Target: a heat shock protein

Target sequence: MKKLAAVSLISLALAGCVNPGKASVQTEQLENHRFVLENVDGKAVKGGKTQPEIRFSAQPNISLINNIVVSGTMCNGFNGQGKLSEGELTVKTLAMTRKLCTEPQLNELDQTIADMLRAGAQVDLTEDQLTLATANKTLMFKRVE

Starting binder: SEERREMILIMLQMGADLATQSAEEDYGEIDSATLDADVDDDDDGDNGITPATVYVYDADGNLHIYDLILTYDEDDDPEYPVEIYEN

Modelled complex:
């Protein structure tokens, strides 16, 4: 059941410009970069005091089925160990702080990112844009580092 | 089981790291962080919620305390939420 990445990402992000046989995003392409959230389902994000972001780093333990560490902030900070496989990123165990932001969109984004990563998100990466997508949600980030 | 205990230890470390990160964002440079947890080491005793506490000292000597709540659900799709609350 690992073919969702090719269908979903192509139809949403790359109409008319798809390279047949494009390889899945690899962990090394994501690691050690900072990605700032620009939009949700095509609508701009108002970040307020903090800018929503996501980062990736190498998994320190090789004895686990996970191969990447995911961290970031929407309203609350989060981190978790995840699995990137065939263009799908899944994080089943996500740690998250619990505060309430005055910006309602940020509070909603805490749940959104947790749900997407738990369900498994399709990953597309260009030079400066990261896209995480499920059947009903698309987050687009800009690489700033 | 050893697998379950290993997962709980990973979740505790994730929570401690996030609590330390949160304190650094809110209060500045962190001097130290100490995790206080009672981890079950047996298959029989490790269903449900594992409470833990992180004591974080910032560079000014102020103490910040975070409660960690680990929920361990085995019944459906294994999901191990870790929630961090500042006292």
């Amino acid at each position: 059941m690992k073919k969702l990445a090719a269908v979903s990402l192509i139809s949403l992000a790359l109409a008319g410009c798809v390279n047949p046989g494009k390889a899945s995003v690899q962990t090394e392409q994501l690691e050690n970069h900072r990605f700032v959230l620009e939009n949700v389902d095509g609508k701009a994000v108002k970040g307020g005091k903090t800018q929503p972001e996501i980062r990736f780093s190498a998994q320190p333990n090789i004895s686990l089925i996970n191969n990447i560490v995911v961290s970031g902030t929407m309203c609350n900070g989060f981190n978790g160990q995840g699995k990137l496989s065939e263009g799908e990123l899944t994080v089943k165990t996500l740690a998250m702080t619990r505060k309430l932001c005055t910006e309602p969109q940020l509070n909603e984004l805490d749940q959104t990112i947790a749900d997407m990563l738990r369900a498994g998100a399709q990953v597309d990466l260009t030079e400066d844009q990261l896209t995480l997508a499920t059947a009903n949600k698309t987050l687009m980030f800009k690489r700033v580092e | 089981s050893e697998e379950r205990r290993e997962m709980i230890l990973i979740m505790l470390q994730m929570g401690a790291d996030l609590a330390t990160q949160s304190a650094e964002e809110d209060y500045g440079e962190i001097d130290s962080a100490t995790l206080d947890a009672d981890v079950d080491d047996d298959d029989d005793g490790d269903n449900g919620i594992t409470p833990a506490t992180v004591y974080v000292y910032d560079a000014d000597g102020n103490l910040h305390i975070y409660d960690l709540i680990l929920t361990y659900d085995e019944d459906d799709d294994p999901e191990y939420p870790v929630e961090i609350y500042e006292n």

All structures and binding changes described here come from computer prediction, not from laboratory measurement.

## Candidate 1

The baseline, meaning the best design so far, is initially the starting binder. In its fourth strand, Y80 rests against target T93 and E83 against target R98. What does Y80->F + E83->R do?

Prediction: Predicted binding is much weaker, and no reliable complex emerges. Arginine beside R98 may cause charge repulsion, though the lost tyrosine hydroxyl could also matter.

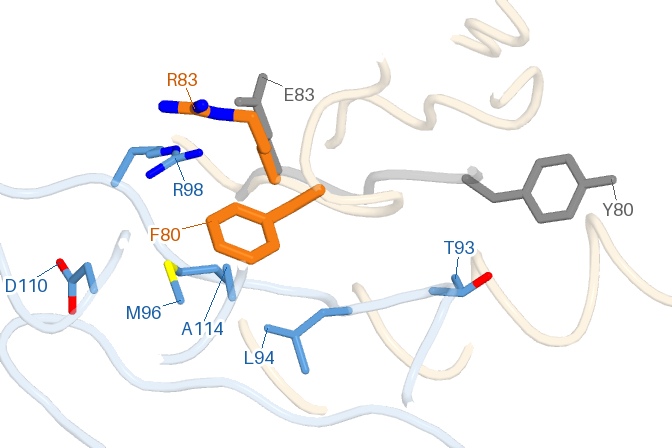
Y80->F + E83->R overlaid on the baseline pose near target T93 and R98, with old side chains gray, new ones orange and target residues blue. The close-ups each come from a single predicted structure, whose polar contacts are dashed; the description keeps to bonds found in a majority of the models.

## Candidate 2

M14, in the binder's first helix, contacts target T93 and A95. Strand residue I84 touches target T97 and forms backbone hydrogen bonds with M96 and R98. How does M14->G + I84->Y fare?

Prediction: It badly underperforms in silico, with no dependable placement. Glycine removes packing and can loosen a helix, while tyrosine may crowd the paired strands.

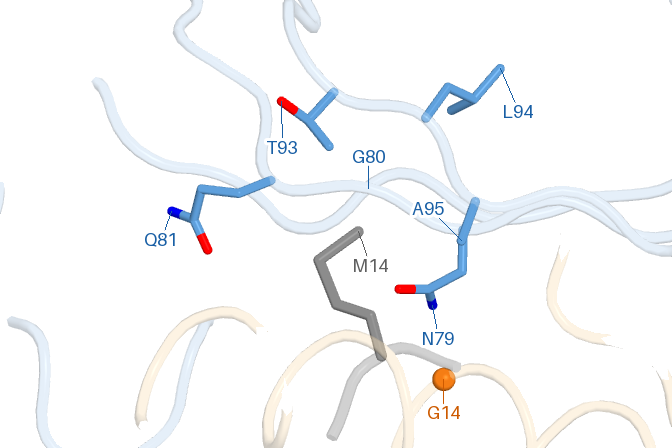
M14->G near target T93 and A95.

## Candidate 3

With binder M14 against target T93 and A95, and E83 against target R98, what follows from M14->P + E83->K?

Prediction: The design is far less likely to bind, by the model, which cannot position it with confidence. Proline disrupts helices and lysine could repel R98, so either may be responsible.

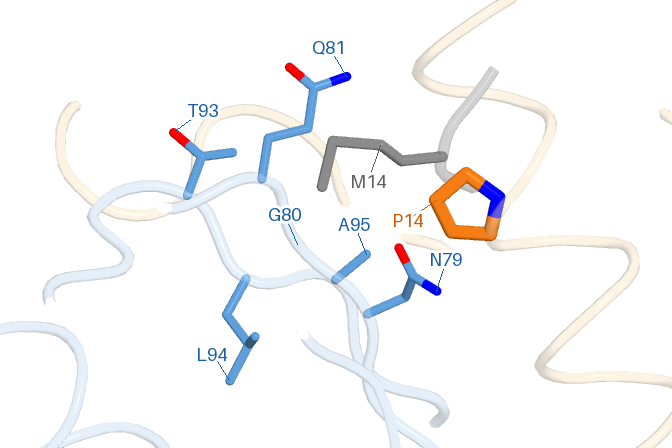
M14->P near target T93 and A95.

## Candidate 4

In the binder's first helix, E6 has no lasting target contact, while L18 nestles against target G77, F78, A95, M96 and T97. What about E6->D + L18->F?

Prediction: Predicted binding is sharply reduced, and the pose is uncertain. The likelier cause is a rigid ring fitting poorly in leucine's niche, although aspartate also suits helices less well.

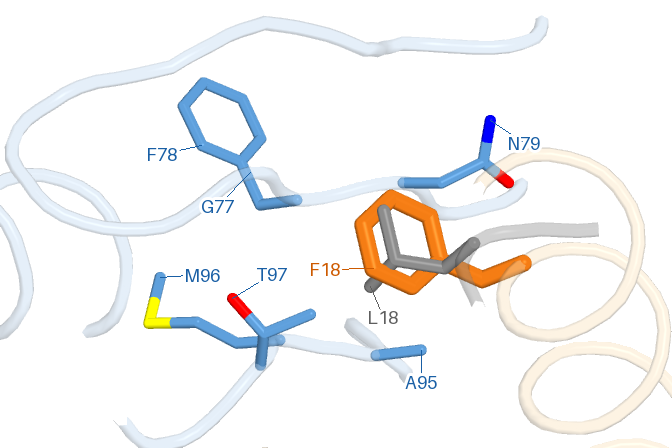
L18->F among target G77, F78, A95, M96 and T97.

## Candidate 5

Binder helix residue E24 makes no stable target contact, and strand residue P81 only grazes target L94. Does E24->R + P81->T matter?

Prediction: It is expected to enhance affinity greatly, and both mutations enter the baseline. Neither new residue holds a steady contact, but others shift. Binder Y80 gains a hydrogen bond to target T93 involving the backbone, M14 moves from target T93 to N79, and P78 takes over from E79 against target R118. Replacing proline plausibly lets the strand pair more regularly, though R24 may contribute.

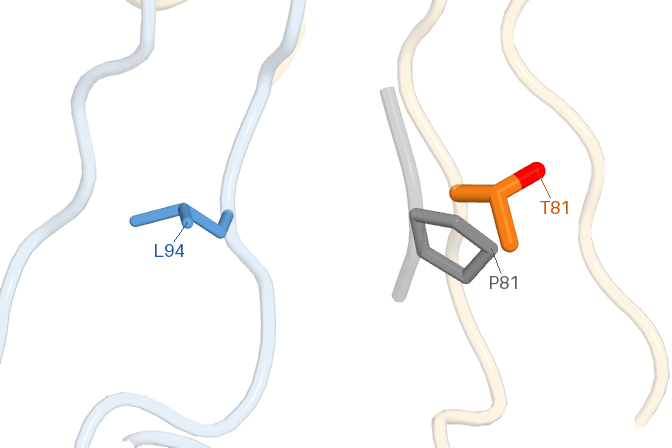
P81->T near target L94.

## Candidate 6

Binder helix residue S22 brushes target T97, and loop residue P78 leans on target R118. What is the effect of S22->E + P78->A?

Prediction: Predicted binding is essentially unchanged, so the baseline stays. E22 packs against T97 and hydrogen-bonds to it, while A78 leaves R118 and just reaches target K92. Gains and losses may cancel.

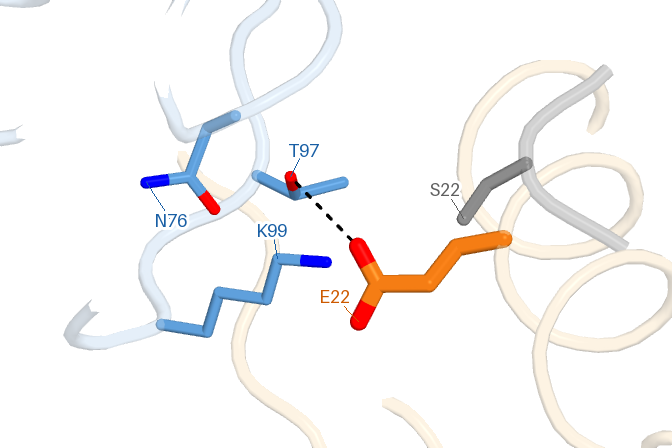
S22->E near target T97 and K99.

## Candidate 7

Binder S22 lightly touches target T97, and E83 now forms a salt bridge with target R98. How does S22->N + E83->D compare?

Prediction: Predicted binding is improved, and both mutations are carried forward. N22 still only skims T97, and D83 keeps the bridge. Binder M11 gains contact with target L94 and D77 bridges to target K92, while the P78 contact with R118 and the Y80 bond to T93 disappear. A subtle reseating may help, but neither mutation can be credited alone.

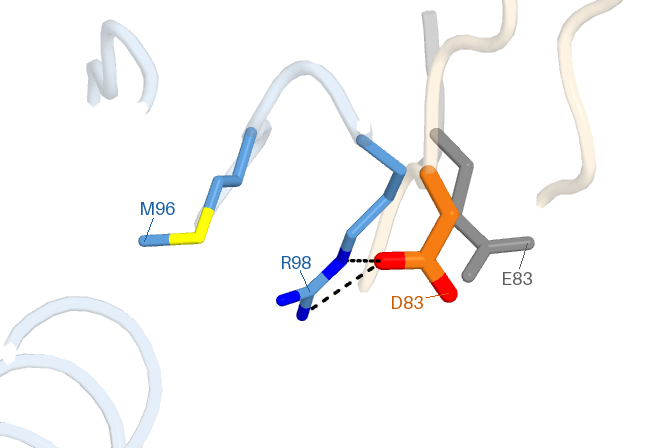
E83->D beside target M96 and R98.

## Candidate 8

Binder L18 sits in its niche between target G77, F78 and A95 to T97. Strand residue E79 forms salt bridges with target K92 and R118. What happens with L18->E + E79->R?

Prediction: A large loss of affinity is expected, and no credible pose remains. Burying an acid in leucine's place is probably costly, as is putting arginine between two positive side chains.

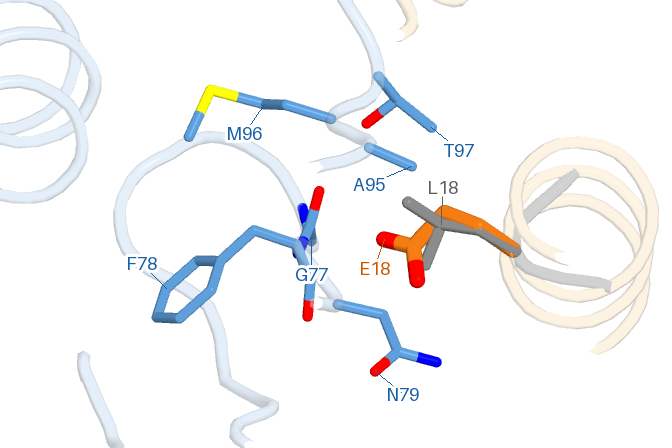
L18->E overlaid on the baseline pose among target G77, F78 and A95 to T97.

## Candidate 9

Binder D83 pairs with target R98, while terminal N87 has no persistent contact. What does D83->E + N87->Q change?

Prediction: Predicted binding is weaker. E83 retains the salt bridge and Q87 stays free, but the surrounding shifts of candidate 7 reverse, including the gains at binder M11 and D77. The longer acid may seat the strand differently, though its effect is not isolated.

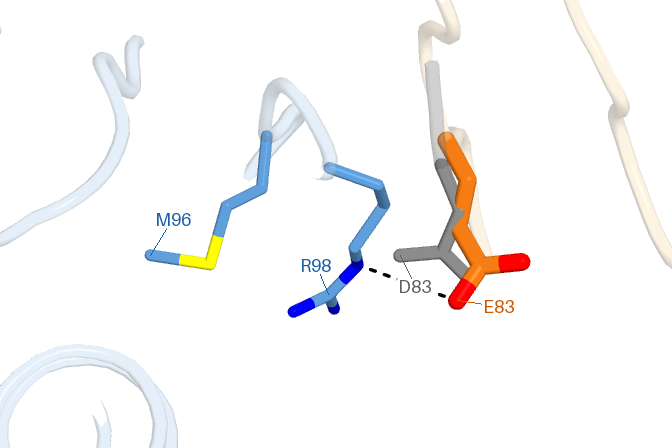
D83->E beside target M96 and R98.

## Candidate 10

Binder E79 packs against target K92 and R118, with a salt bridge to each. What comes of E79->Y?

Prediction: It outperforms the baseline in silico and replaces it. Y79 gives up both bridges but still lies against both residues. An aromatic ring can cover the long hydrocarbon stems of lysine and arginine and interact with their charges, which may be worth more than exposed salt bridges.

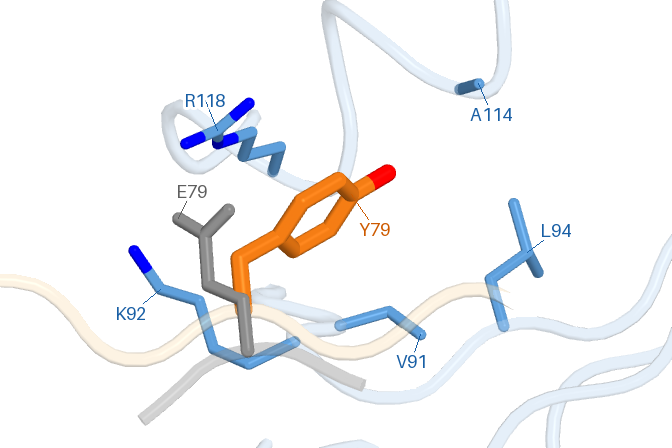
E79->Y near target K92, A114 and R118.

## Candidate 11

Binder N22 now rests on target T97, and D83 bridges to target R98. How does N22->Y + D83->W perform?

Prediction: Predicted binding is greatly reduced. Y22 touches T97 and hydrogen-bonds to the backbone of target G77, while W83 lies on target M96 and R98. However, the salt bridge is gone and binder L18 loses G77. The added bulk may disturb better contacts than it creates.

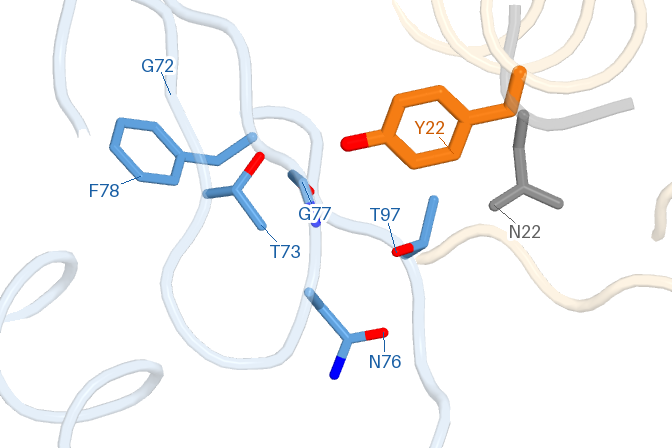
N22->Y near target G77 and T97.

## Candidate 12

On the binder's fourth strand, Y79 lies against target K92 and R118, and Y85 against target R98. What is the result of Y79->R + Y85->R?

Prediction: The model finds binding much less likely and places the binder differently. R79 merely grazes target T93, and R85 has no stable contact. Both sites face positive residues, so repulsion and lost aromatic packing are plausible causes.

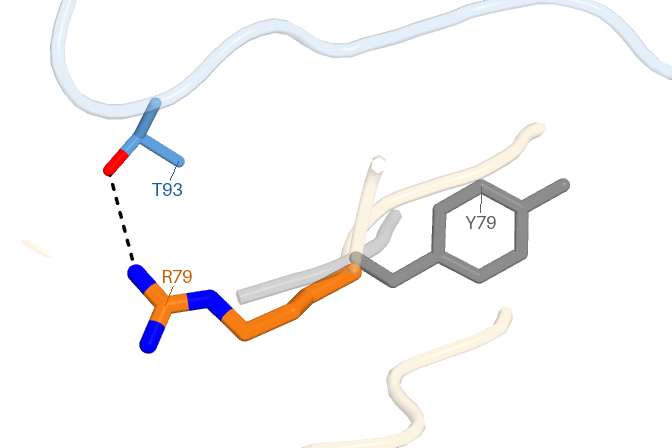
Y79->R near target T93, with the baseline binder overlaid on the new pose.

## Candidate 13

Binder loop residue D77 forms a salt bridge with target K92, and Y79 covers target K92 and R118. Where does D77->E + Y79->Q lead?

Prediction: It is expected to reduce affinity. E77 touches K92 without the bridge, and Q79 reaches both basic residues but offers no ring. Either loss could account for the decline.

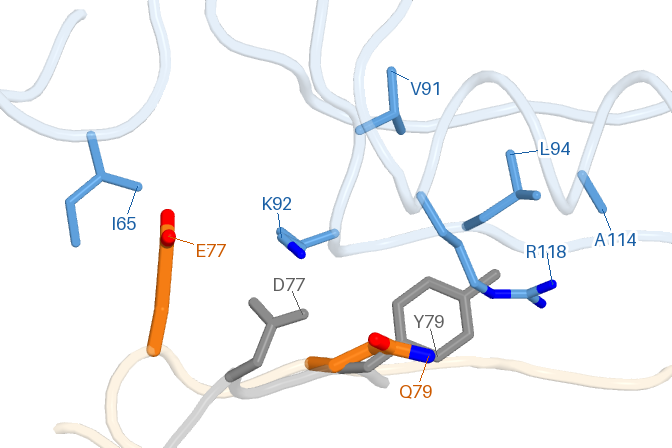
D77->E + Y79->Q near target K92 and R118.

## Candidate 14

Binder I84 packs against target M96 and T97, its backbone bonded to M96 and R98. What does I84->Y do alone?

Prediction: Predicted binding falls steeply, with no trustworthy pose. This mutation could have been enough to undo candidate 2. The ring probably lacks room where the strands meet.

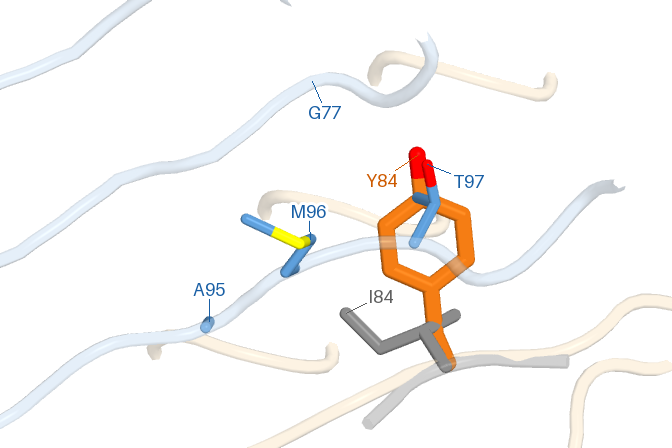
I84->Y overlaid on the baseline pose near target M96 and T97.

## Candidate 15

Binder D83 bridges to target R98, and I84 contacts target M96 and T97. How about D83->Y + I84->T?

Prediction: It underperforms by a wide margin in silico. Y83 lies on M96 and R98 without a salt bridge. T84 keeps the backbone bonds but loses packing on M96, and binder L18 slips off target G77 and F78. Losing the acid and making position 84 polar may both hurt.

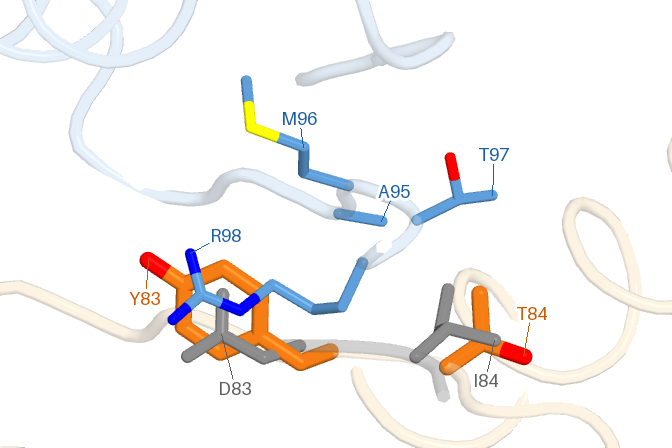
D83->Y + I84->T along target A95 to R98.

## Candidate 16

Binder T81 sits at the edge of target L94, and D83 pairs with target R98. What does T81->S + D83->E bring?

Prediction: Predicted binding is about the same, and the baseline is retained. S81 also skims L94, and E83 preserves the bridge. Either acid seems workable here, so the decline in candidate 9 may reflect its other mutation or its earlier background.

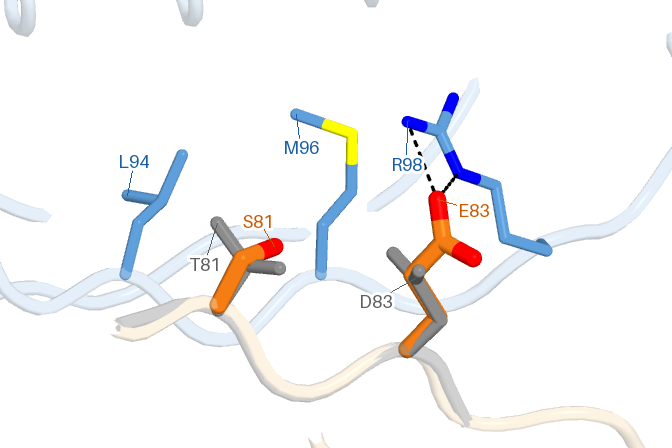
T81->S + D83->E near target L94, M96 and R98.

## Candidate 17

Binder I84 lies against target M96 and T97 within the strand pairing. What is the effect of I84->V?

Prediction: Expected affinity holds about level, so I84 stays. V84 keeps the same packing partners and backbone bonds. A compact, branched, nonpolar side chain appears sufficient.

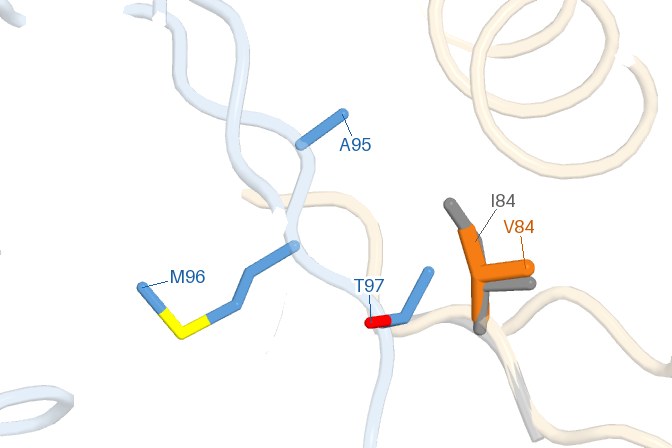
I84->V beside target M96 and T97.

## Candidate 18

G15, in the binder's first helix, makes only faint contact with target A95. How does G15->Y fare?

Prediction: Predicted binding is far weaker, and the model settles on no convincing arrangement. Glycine probably lets the helix approach closely, leaving no space for a ring.

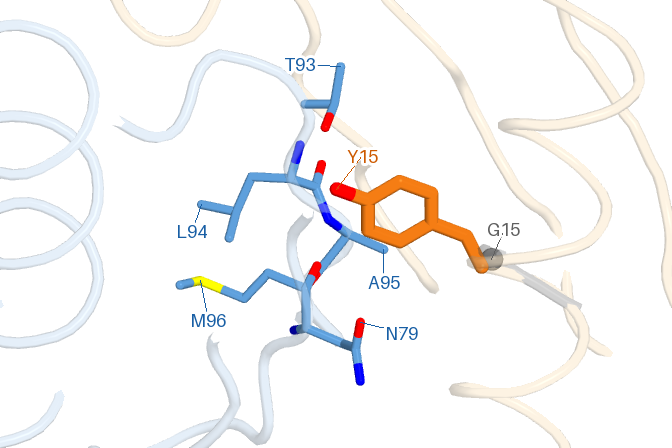
G15->Y overlaid on the baseline pose near target T93 to M96.

## What the predictions favor

The best design is candidate 10, carrying S22->N + E24->R + E79->Y + P81->T + E83->D. Its modelled interface is confident, and its predicted binding is much stronger than the starting binder's.

Final binder: SEERREMILIMLQMGADLATQNAREDYGEIDSATLDADVDDDDDGDNGITPATVYVYDADGNLHIYDLILTYDEDDDPYYTVDIYEN

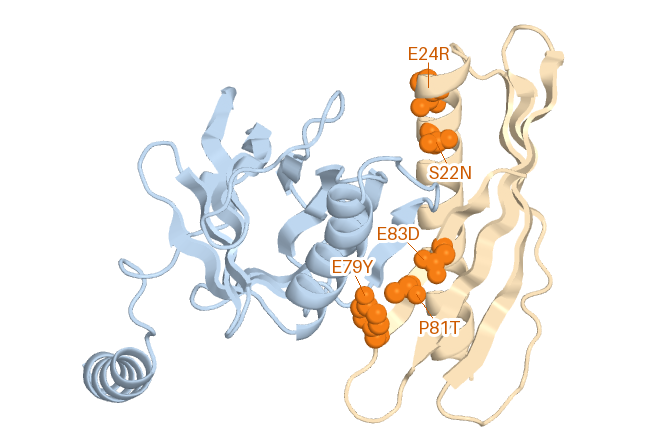
The final complex, with the target pale blue, the binder pale orange and side chains that differ from the start as orange spheres.

The predictions favor a binder strand whose backbone, at Y80, V82 and I84, pairs with target K92, L94, M96 and R98. Threonine or serine suits binder position 81, where proline is probably best avoided. Position 84 wants isoleucine or valine, and tyrosine there is poorly tolerated.

Alongside it, the binder helix rests M11, M14, L18 and N22 on the target. The models favor keeping leucine at 18 and room at 15. Designs with glycine or proline at 14, or phenylalanine or glutamate at 18, fare badly, although each carries a second mutation.

The target's basic residues appear to want both acids and rings from the binder: D77 and Y79 at K92, Y79 also at R118, and an acid at 83 with Y85 at R98. Every candidate placing a positive side chain at 79, 83 or 85, or a ring at 83, has much weaker predicted binding, though none isolates that change.